# Side-chain replacements in a minibinder for a DUF6292 protein

The binder covers a patch of beta strands, and the loops around them, on a DUF6292 domain-containing protein from Amycolatopsis arida. The strands offer largely nonpolar surface, while the loops carry prolines and many charges. The binder is an 83-residue miniprotein with two helices joined by a long loop. All structures and binding changes described here are computational predictions, not laboratory observations.

Target sequence: MPTRMSEVGDKRHLQVTMSRPRPVRRVTPPAEPPVLPERSLAGYVHAVAAELGVGPAGTGVEVADVNTGYVALPQRCPRYPNRDLMLVWGDRDGWVVAVETDPAEEPVIVAYFADDVLPEPAEVARFVRGLGAGEPVGLVVPPRWRERSATGDLAARLERYAPHARYFPPPF

Starting binder sequence: MSKKKVSKEELEELRQIKRQFFARKMREYLYAISGDYPPEGGDSLLKVIPKPGTPRDKEYQEAEEVWKEYMEAKEQYEKQEAQ

Computed backbone of the complex, before any changes:
Amino acid sequence: MPTRMSEVGDKRHLQVTMSRPRPVRRVTPPAEPPVLPERSLAGYVHAVAAELGVGPAGTGVEVADVNTGYVALPQRCPRYPNRDLMLVWGDRDGWVVAVETDPAEEPVIVAYFADDVLPEPAEVARFVRGLGAGEPVGLVVPPRWRERSATGDLAARLERYAPHARYFPPPF
Amino acid sequence: MSKKKVSKEELEELRQIKRQFFARKMREYLYAISGDYPPEGGDSLLKVIPKPGTPRDKEYQEAEEVWKEYMEAKEQYEKQEAQ
């Protein structure tokens, strides 16, 4: 059986804090998420995936109260040789590489991309390949681009990627 | 033709199902930590573990089954490629 017996009595709302009180209120209010065009974000995610040899079927985007992108990575990193990696974009912290853990386990963050919330696709691909090769690149903590007001106008920055979207309803 | 071997297509179908779960899991995780400034500056470990008996808990159980199936299929496929 799984070794989850220590967690049986404390499962609540997908959140567990050890001996600390759960935060009731943030110190500063988060900035509201931007409204992003889905086709523009999908095009950007597809462009990044293409640099990594991943087709659109290995990607996903969600435009909602949190805007995210996902790329299923073919690489693994040396620290987790038996687990797949995933590359995830968020509108607050940009790109992050994480380890696909057992669904019942927390995700493990490998690194955040350090230089920009919306780097060029080739830069992201280089970052991912560096991590796969065991290079000490990226950040271990979230860069917090939105809190620093360092994202610029994400919708405008994404606009040029709309033609790269190769979504499942193909053009006719 | 034999259906005993794991095809590349079958492996990719399992991977795609697994991917959908992890995309959602990562979205929920990133959302949960978006405001995690620990009150005292200590650590805050957020677990995205659904309450037992809920529909989300059932989704996690099903994802564990698919993930296990994927891992077995991948191992078998890699053996086939080593022939």

At the outset, the binder's first helix lies across target Y70, M86 and V88, and both helices meet the target loop around P103. Each variant is built from the current lead, the best design so far, and compared with it. Replacements are always in the binder.

Variant 1. The replacements are Y to L at position 29, in the first helix, and P to I at position 52, in the loop. Binder Y29 rests against target P107, while P52 has no lasting contact. When the pair is modeled, the stability of the complex is essentially unaffected, so the starting design remains the lead. Neither new side chain settles on the target. The binder shifts, and its W67 reaches target E100. The tyrosine's contact with proline seems dispensable, or else the shift compensates.

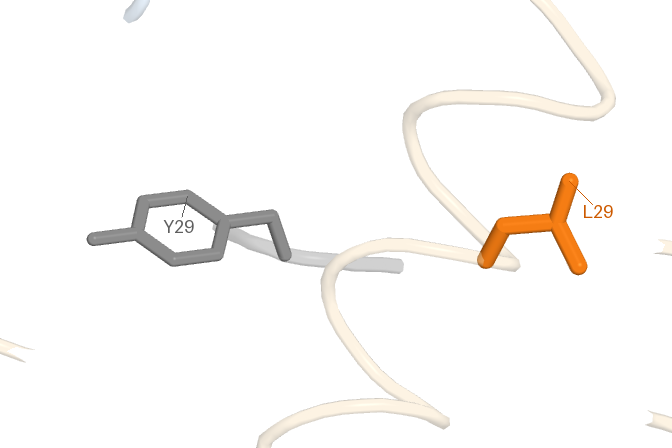
Y to L at position 29, with the old binder overlaid on the new pose and no target residue near enough to draw; close-ups show old side chains in gray, new ones in orange and target residues in blue. Dashes in these pictures mark polar contacts in a single prediction; only those that persist from model to model count as bonds in the text.

Variant 2. This variant has F to H at position 21, in the first helix, and I to V at position 49, in the loop. Binder F21 lies against target P103, and I49 grazes target L14 and A104. The predicted grip on the target loosens, and both replacements are dropped. Neither new residue holds a contact, and the binder's K18 loses its salt bridge to target E100 as the pose moves. Smaller, more polar histidine may cover proline less well than phenylalanine, but the shortened loop residue could also contribute.

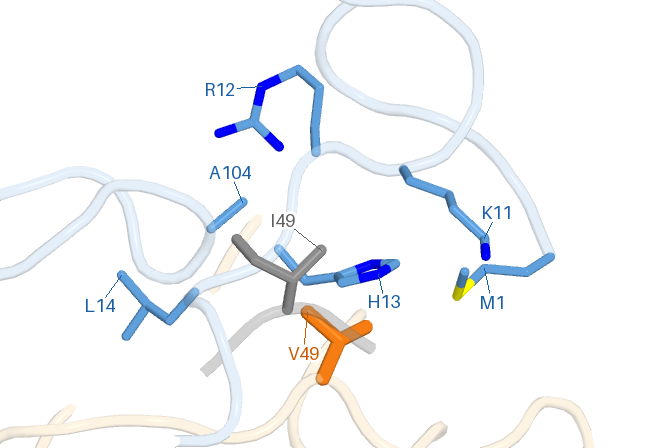
I to V at position 49, with target H13, L14 and A104 among the residues drawn.

Variant 3. Next come K to I at position 25, in the first helix, and K to Y at position 51, in the loop. Binder K25 hydrogen-bonds to the backbone of target D102, P103 and E105, while K51 only brushes target H13. Incorporating both is expected to leave affinity about the same, and the lead stands. Binder I25 now leans on target P103, which binder F21 and Y60 no longer touch, and Y51 finds no partner. Nonpolar contact may be making up for the lost hydrogen bonds.

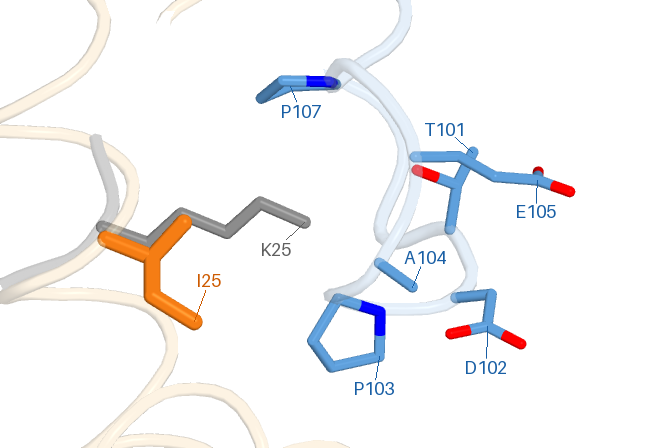
K to I at position 25, beside target T101 through E105 and P107.

Variant 4. Both replacements are in the first helix: F to M at position 21 and A to I at position 23. Binder F21 contacts target P103, and the small A23 sits against target Y70. The sequence containing them is predicted to bind more loosely and is set aside. Binder M21 makes no steady contact, I23 touches target Y70 and A72, and the binder adopts a different pose. A branched side chain may be too bulky at 23, though the loss of F21, shared with variant 2, is another candidate.

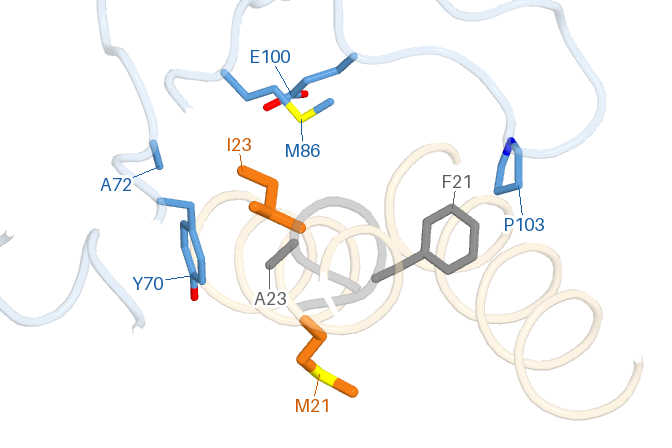
A to I at position 23 and F to M at position 21, with target Y70, A72, M86, E100 and P103.

Variant 5. Two lysines in the first helix change, K to D at position 18 and K to L at position 25. The first forms a salt bridge with target E100, and the second bonds to the backbone around target P103. In terms of predicted binding, this is a step backward from the current lead, which stays. Binder D18 puts a negative charge near target E100, while L25 contacts target P103 much as isoleucine does. Since variant 3 tolerates a nonpolar residue at 25, charge repulsion at 18 is the likelier cause.

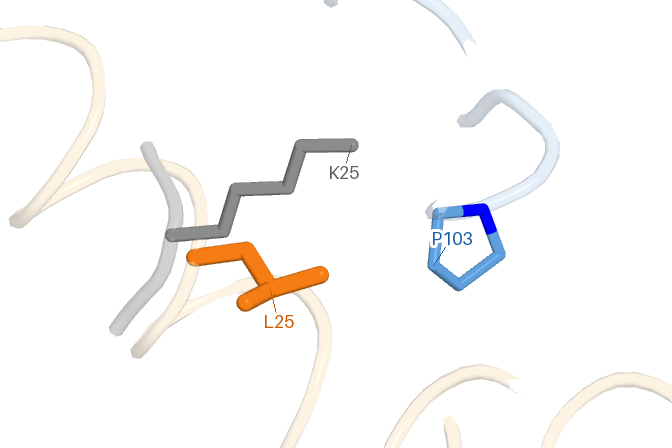
K to L at position 25 near target P103, with the old binder overlaid on the new pose.

Variant 6. Here the replacements are Y to F at position 31, in the first helix, and E to T at position 64, in the second. Binder Y31 lies on target V66, and E64 touches target P103 close to the like-charged D102. The variant is computed to bind about as strongly as the current lead and is not adopted. Binder F31 keeps the valine contact, suggesting that the hydroxyl is unnecessary. Binder T64 sheds the charge but only skims the target loop, so relief from repulsion may be offset by poorer packing.

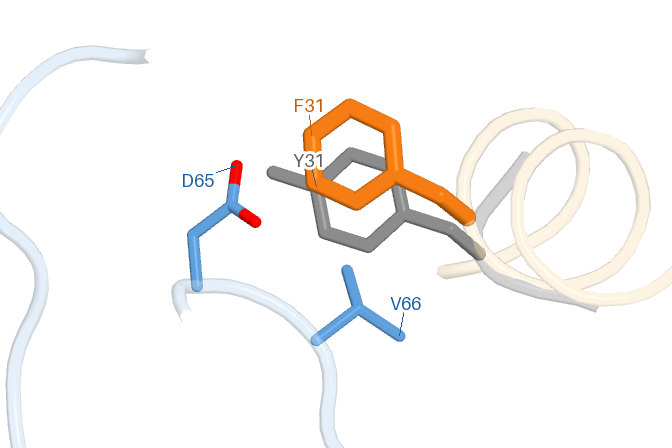
Y to F at position 31 beside target D65 and V66, with the old binder overlaid on the new pose.

Variant 7. The single replacement is G to D at position 41, a loop site with no stable target contact. When it is modeled, the complex is neither clearly stabilized nor destabilized, and the lead is unchanged. The aspartate also goes without a partner, although the binder moves and its A63 leaves target P103. This site probably contributes little to the interface.

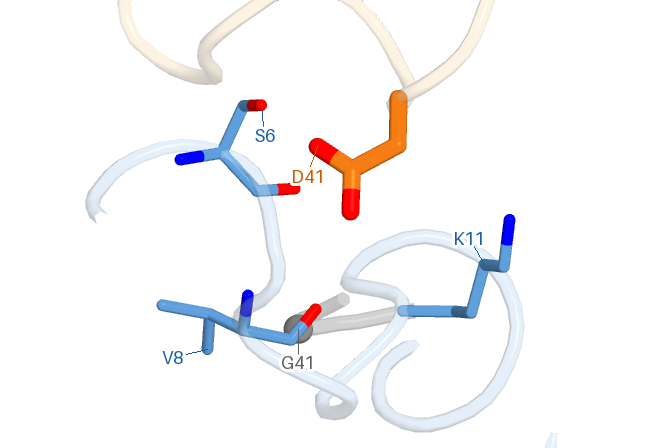
G to D at position 41, with target S6, V8 and K11.

Variant 8. This variant combines K to R at position 18, in the first helix, with Y to E at position 37, in the loop. Binder K18 pairs with target E100, and Y37 lies against target R144. Its predicted hold on the target weakens, so it is discarded. No reliable pose emerges, so contacts cannot explain the result. Arginine keeps the positive charge and glutamate could in principle pair with target R144, but matching charges on paper does not ensure a fit.

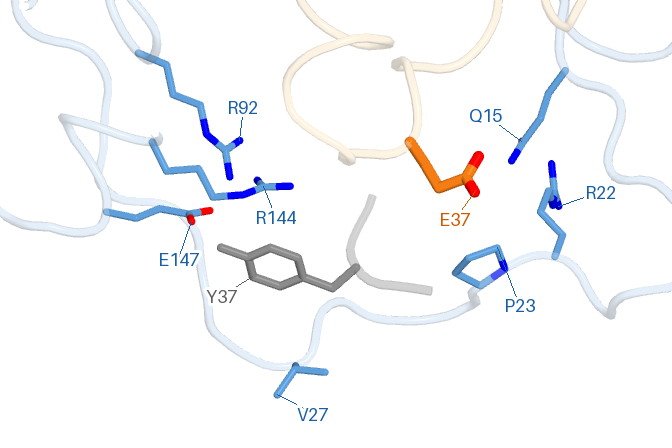
Y to E at position 37, overlaid on the earlier design's pose, with target R92, R144 and E147 among the residues drawn.

Variant 9. The replacement is S to H at position 34, at the end of the first helix. The serine touches target R92 and hydrogen-bonds to it through both backbone and side chain. Incorporating histidine is not expected to alter affinity appreciably, and serine stays. Binder H34 gives up those bonds, rests against target R92 and R144, and bonds to target D93. This looks like an even exchange of polar contacts.

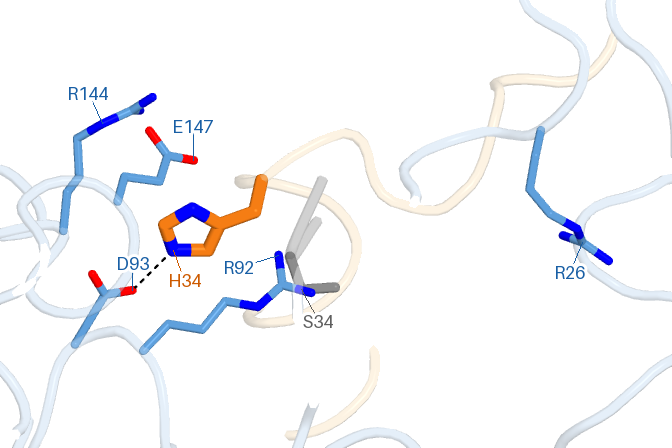
S to H at position 34, with target R92, D93 and R144 among the residues drawn.

Variant 10. The replacements are F to N at position 22, in the first helix, and Y to F at position 60, in the second. Binder F22 nestles among target M86, E100, T101 and P103, and Y60 also touches that proline. This sequence binds more loosely in the prediction, and neither change is kept. Binder N22 still meets target M86 and E100 and bonds to the backbone of T101, but no longer reaches P103. Binder F60 retains its contact. The short asparagine may fill the site poorly, though the missing hydroxyl at 60 cannot be excluded.

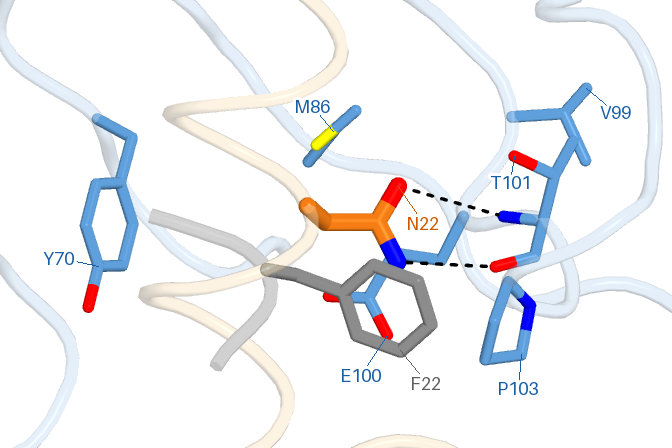
F to N at position 22, with target M86, E100, T101 and P103 among the residues drawn.

Variant 11. Now the replacements are F to L at position 22 and, in the loop, L to V at position 46. Binder F22 occupies the site between target M86 and P103, while L46 lightly touches target Q15, V16 and E106. For predicted binding, this is a large step backward, and the lead stays. The variant has no dependable pose from which to read contacts. Leucine has neither phenylalanine's flat ring nor a hydrogen-bonding side chain, which may matter here, but its effect cannot be separated from the valine's.

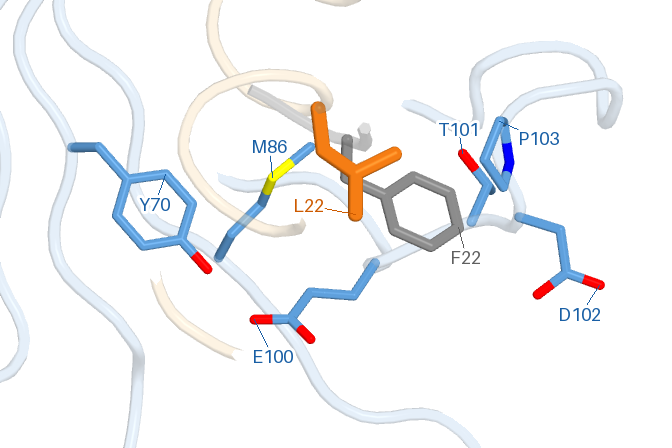
F to L at position 22, with target Y70, M86 and E100 through P103.

Variant 12. The single replacement is I to Q at position 33, late in the first helix, where isoleucine just grazes target Y112. The variant is predicted to bind more strongly and becomes the current lead. Binder Q33 hydrogen-bonds through its backbone to target R92. The pose shifts too, and binder R19 leaves target A57, G58 and Y70 for D84 and the backbone of L73. The gain belongs to this replacement, but since the new bond uses the backbone, glutamine may act indirectly, suiting these polar surroundings and letting the helix reseat.

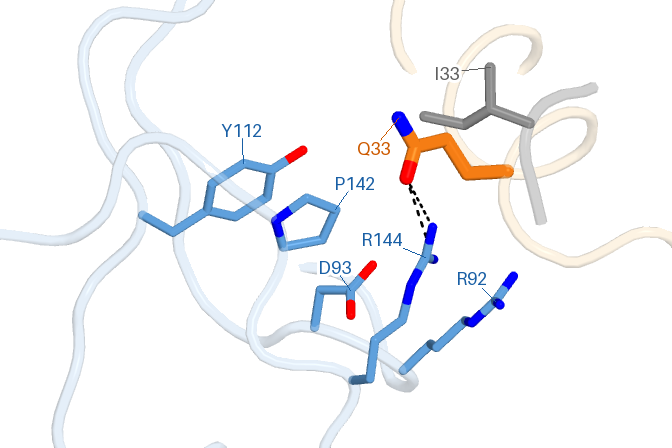
I to Q at position 33, with target R92, D93, Y112, P142 and R144.

Variant 13. The new lead receives Q to K at position 33 and K to D at position 74, in the second helix. Binder Q33 has its backbone bond to target R92, and K74 has no steady contact in this pose. When both are modeled, the complex is destabilized, so the lead keeps Q33 and K74. Binder D74 gains a salt bridge with target R76, but K33 loses the bond and only brushes target R144, and binder R15 loses its salt bridge to target D84. A lysine near the target's arginines may cost more than the new ion pair returns.

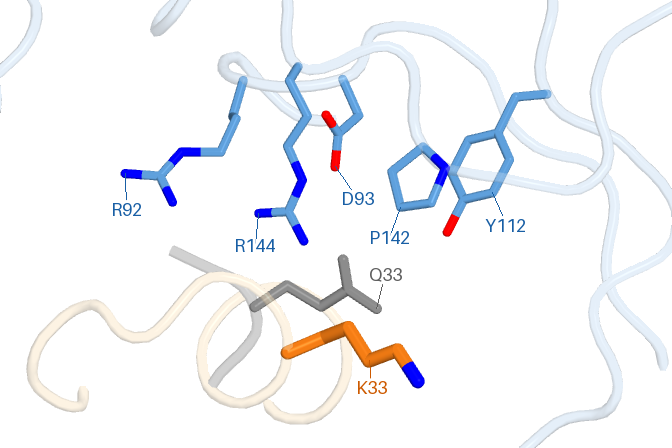
Q to K at position 33, with target R92, D93, Y112, P142 and R144.

Variant 14. The replacements are F to Q at position 22 and E to Q at position 64. In the current lead, binder F22 contacts target M86, A98, V99, E100 and P107, while E64 scarcely reaches target P103. The predicted grip tightens, and this variant takes over as lead with both replacements. Binder Q22 lies along target E100 and bonds to the backbone of T101, and Q64 rests on target P103. Binder M26 picks up target M86, and binder D36 pairs with target R146.

Asparagine makes the same backbone bond in variant 10, so that bond alone does not explain the gain. Glutamine's extra length may fit better, or position 64 may benefit from losing its charge while keeping more reach than threonine. The variants also start from different leads, and neither replacement is tested alone.

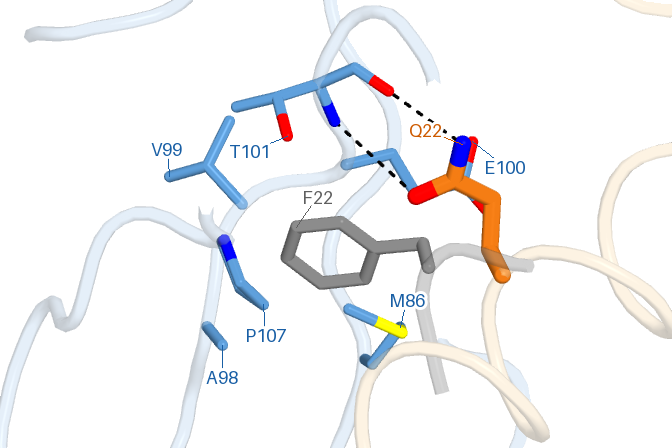
F to Q at position 22, with target M86, A98 through T101 and P107.

Variant 15. The replacement is L to F at position 30, in the first helix, where leucine makes only glancing contact with target T68, V88 and W89. Incorporating it is expected to reduce affinity, so leucine stays. Binder F30 presses on all of these and on target G90 and V96. However, the pose moves, binder R19 loses its links to target L73 and D84, and binder K25 loses its bond to the backbone of target T101. The larger ring probably gains local contact by displacing the helix from its other partners.

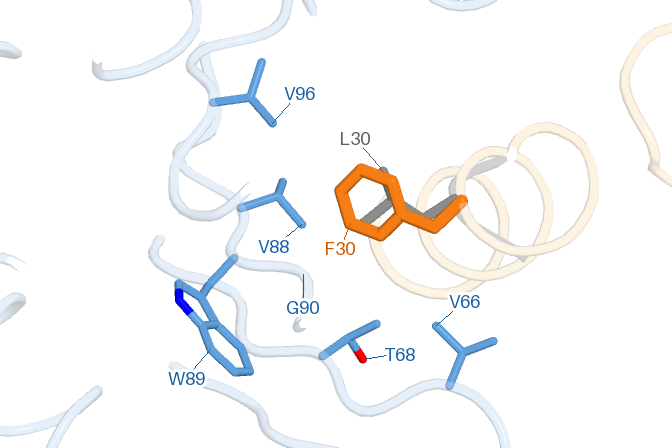
L to F at position 30, with target V66, T68, V88, W89, G90 and V96.

The best design overall is variant 14, which carries F to Q at position 22, I to Q at position 33 and E to Q at position 64. It is predicted to bind far better than the starting design, and its modeled interface is a confident one.

Final binder sequence: MSKKKVSKEELEELRQIKRQFQARKMREYLYAQSGDYPPEGGDSLLKVIPKPGTPRDKEYQEAQEVWKEYMEAKEQYEKQEAQ

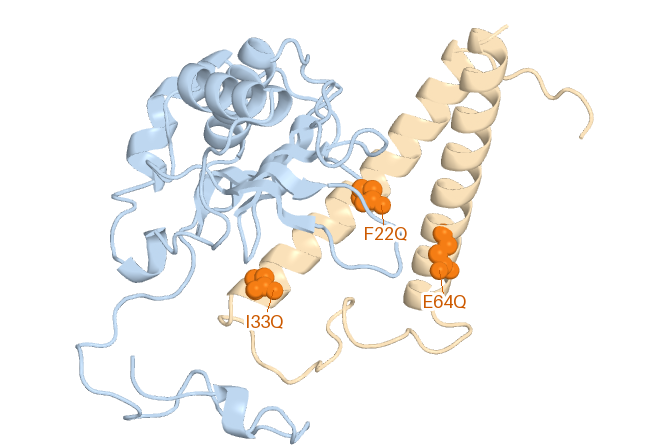
The whole final complex, with the target in pale blue, the binder in pale orange and the side chains that differ from the start as orange spheres.

The predictions favor a first helix with nonpolar contacts on the strands and polar contacts around them. Binder M26 covers target M86, V88 and A98, a small A23 meets target Y70, and an aromatic ring at 31 rests on target V66. Positive binder side chains at 15, 18 and 19 engage target D84 and E100, and binder R27 pairs with target E62, although most of these are never varied. Glutamine is favored at binder position 33, beside target R92, and the glutamine pair at 22 and 64 suits the target loop from E100 to P103, which binder Y60, A63 and W67 also cover. Binder positions 25, 29, 34 and 41 appear more forgiving.

The predictions argue against extra bulk at 30. Less certainly, because the replacements come in pairs, they disfavor a negative charge at 18, a positive charge at 33, a branched residue at 23, asparagine or leucine at 22, and giving up F21. On this target, an added contact is worth having only if the rest of the helix stays well seated.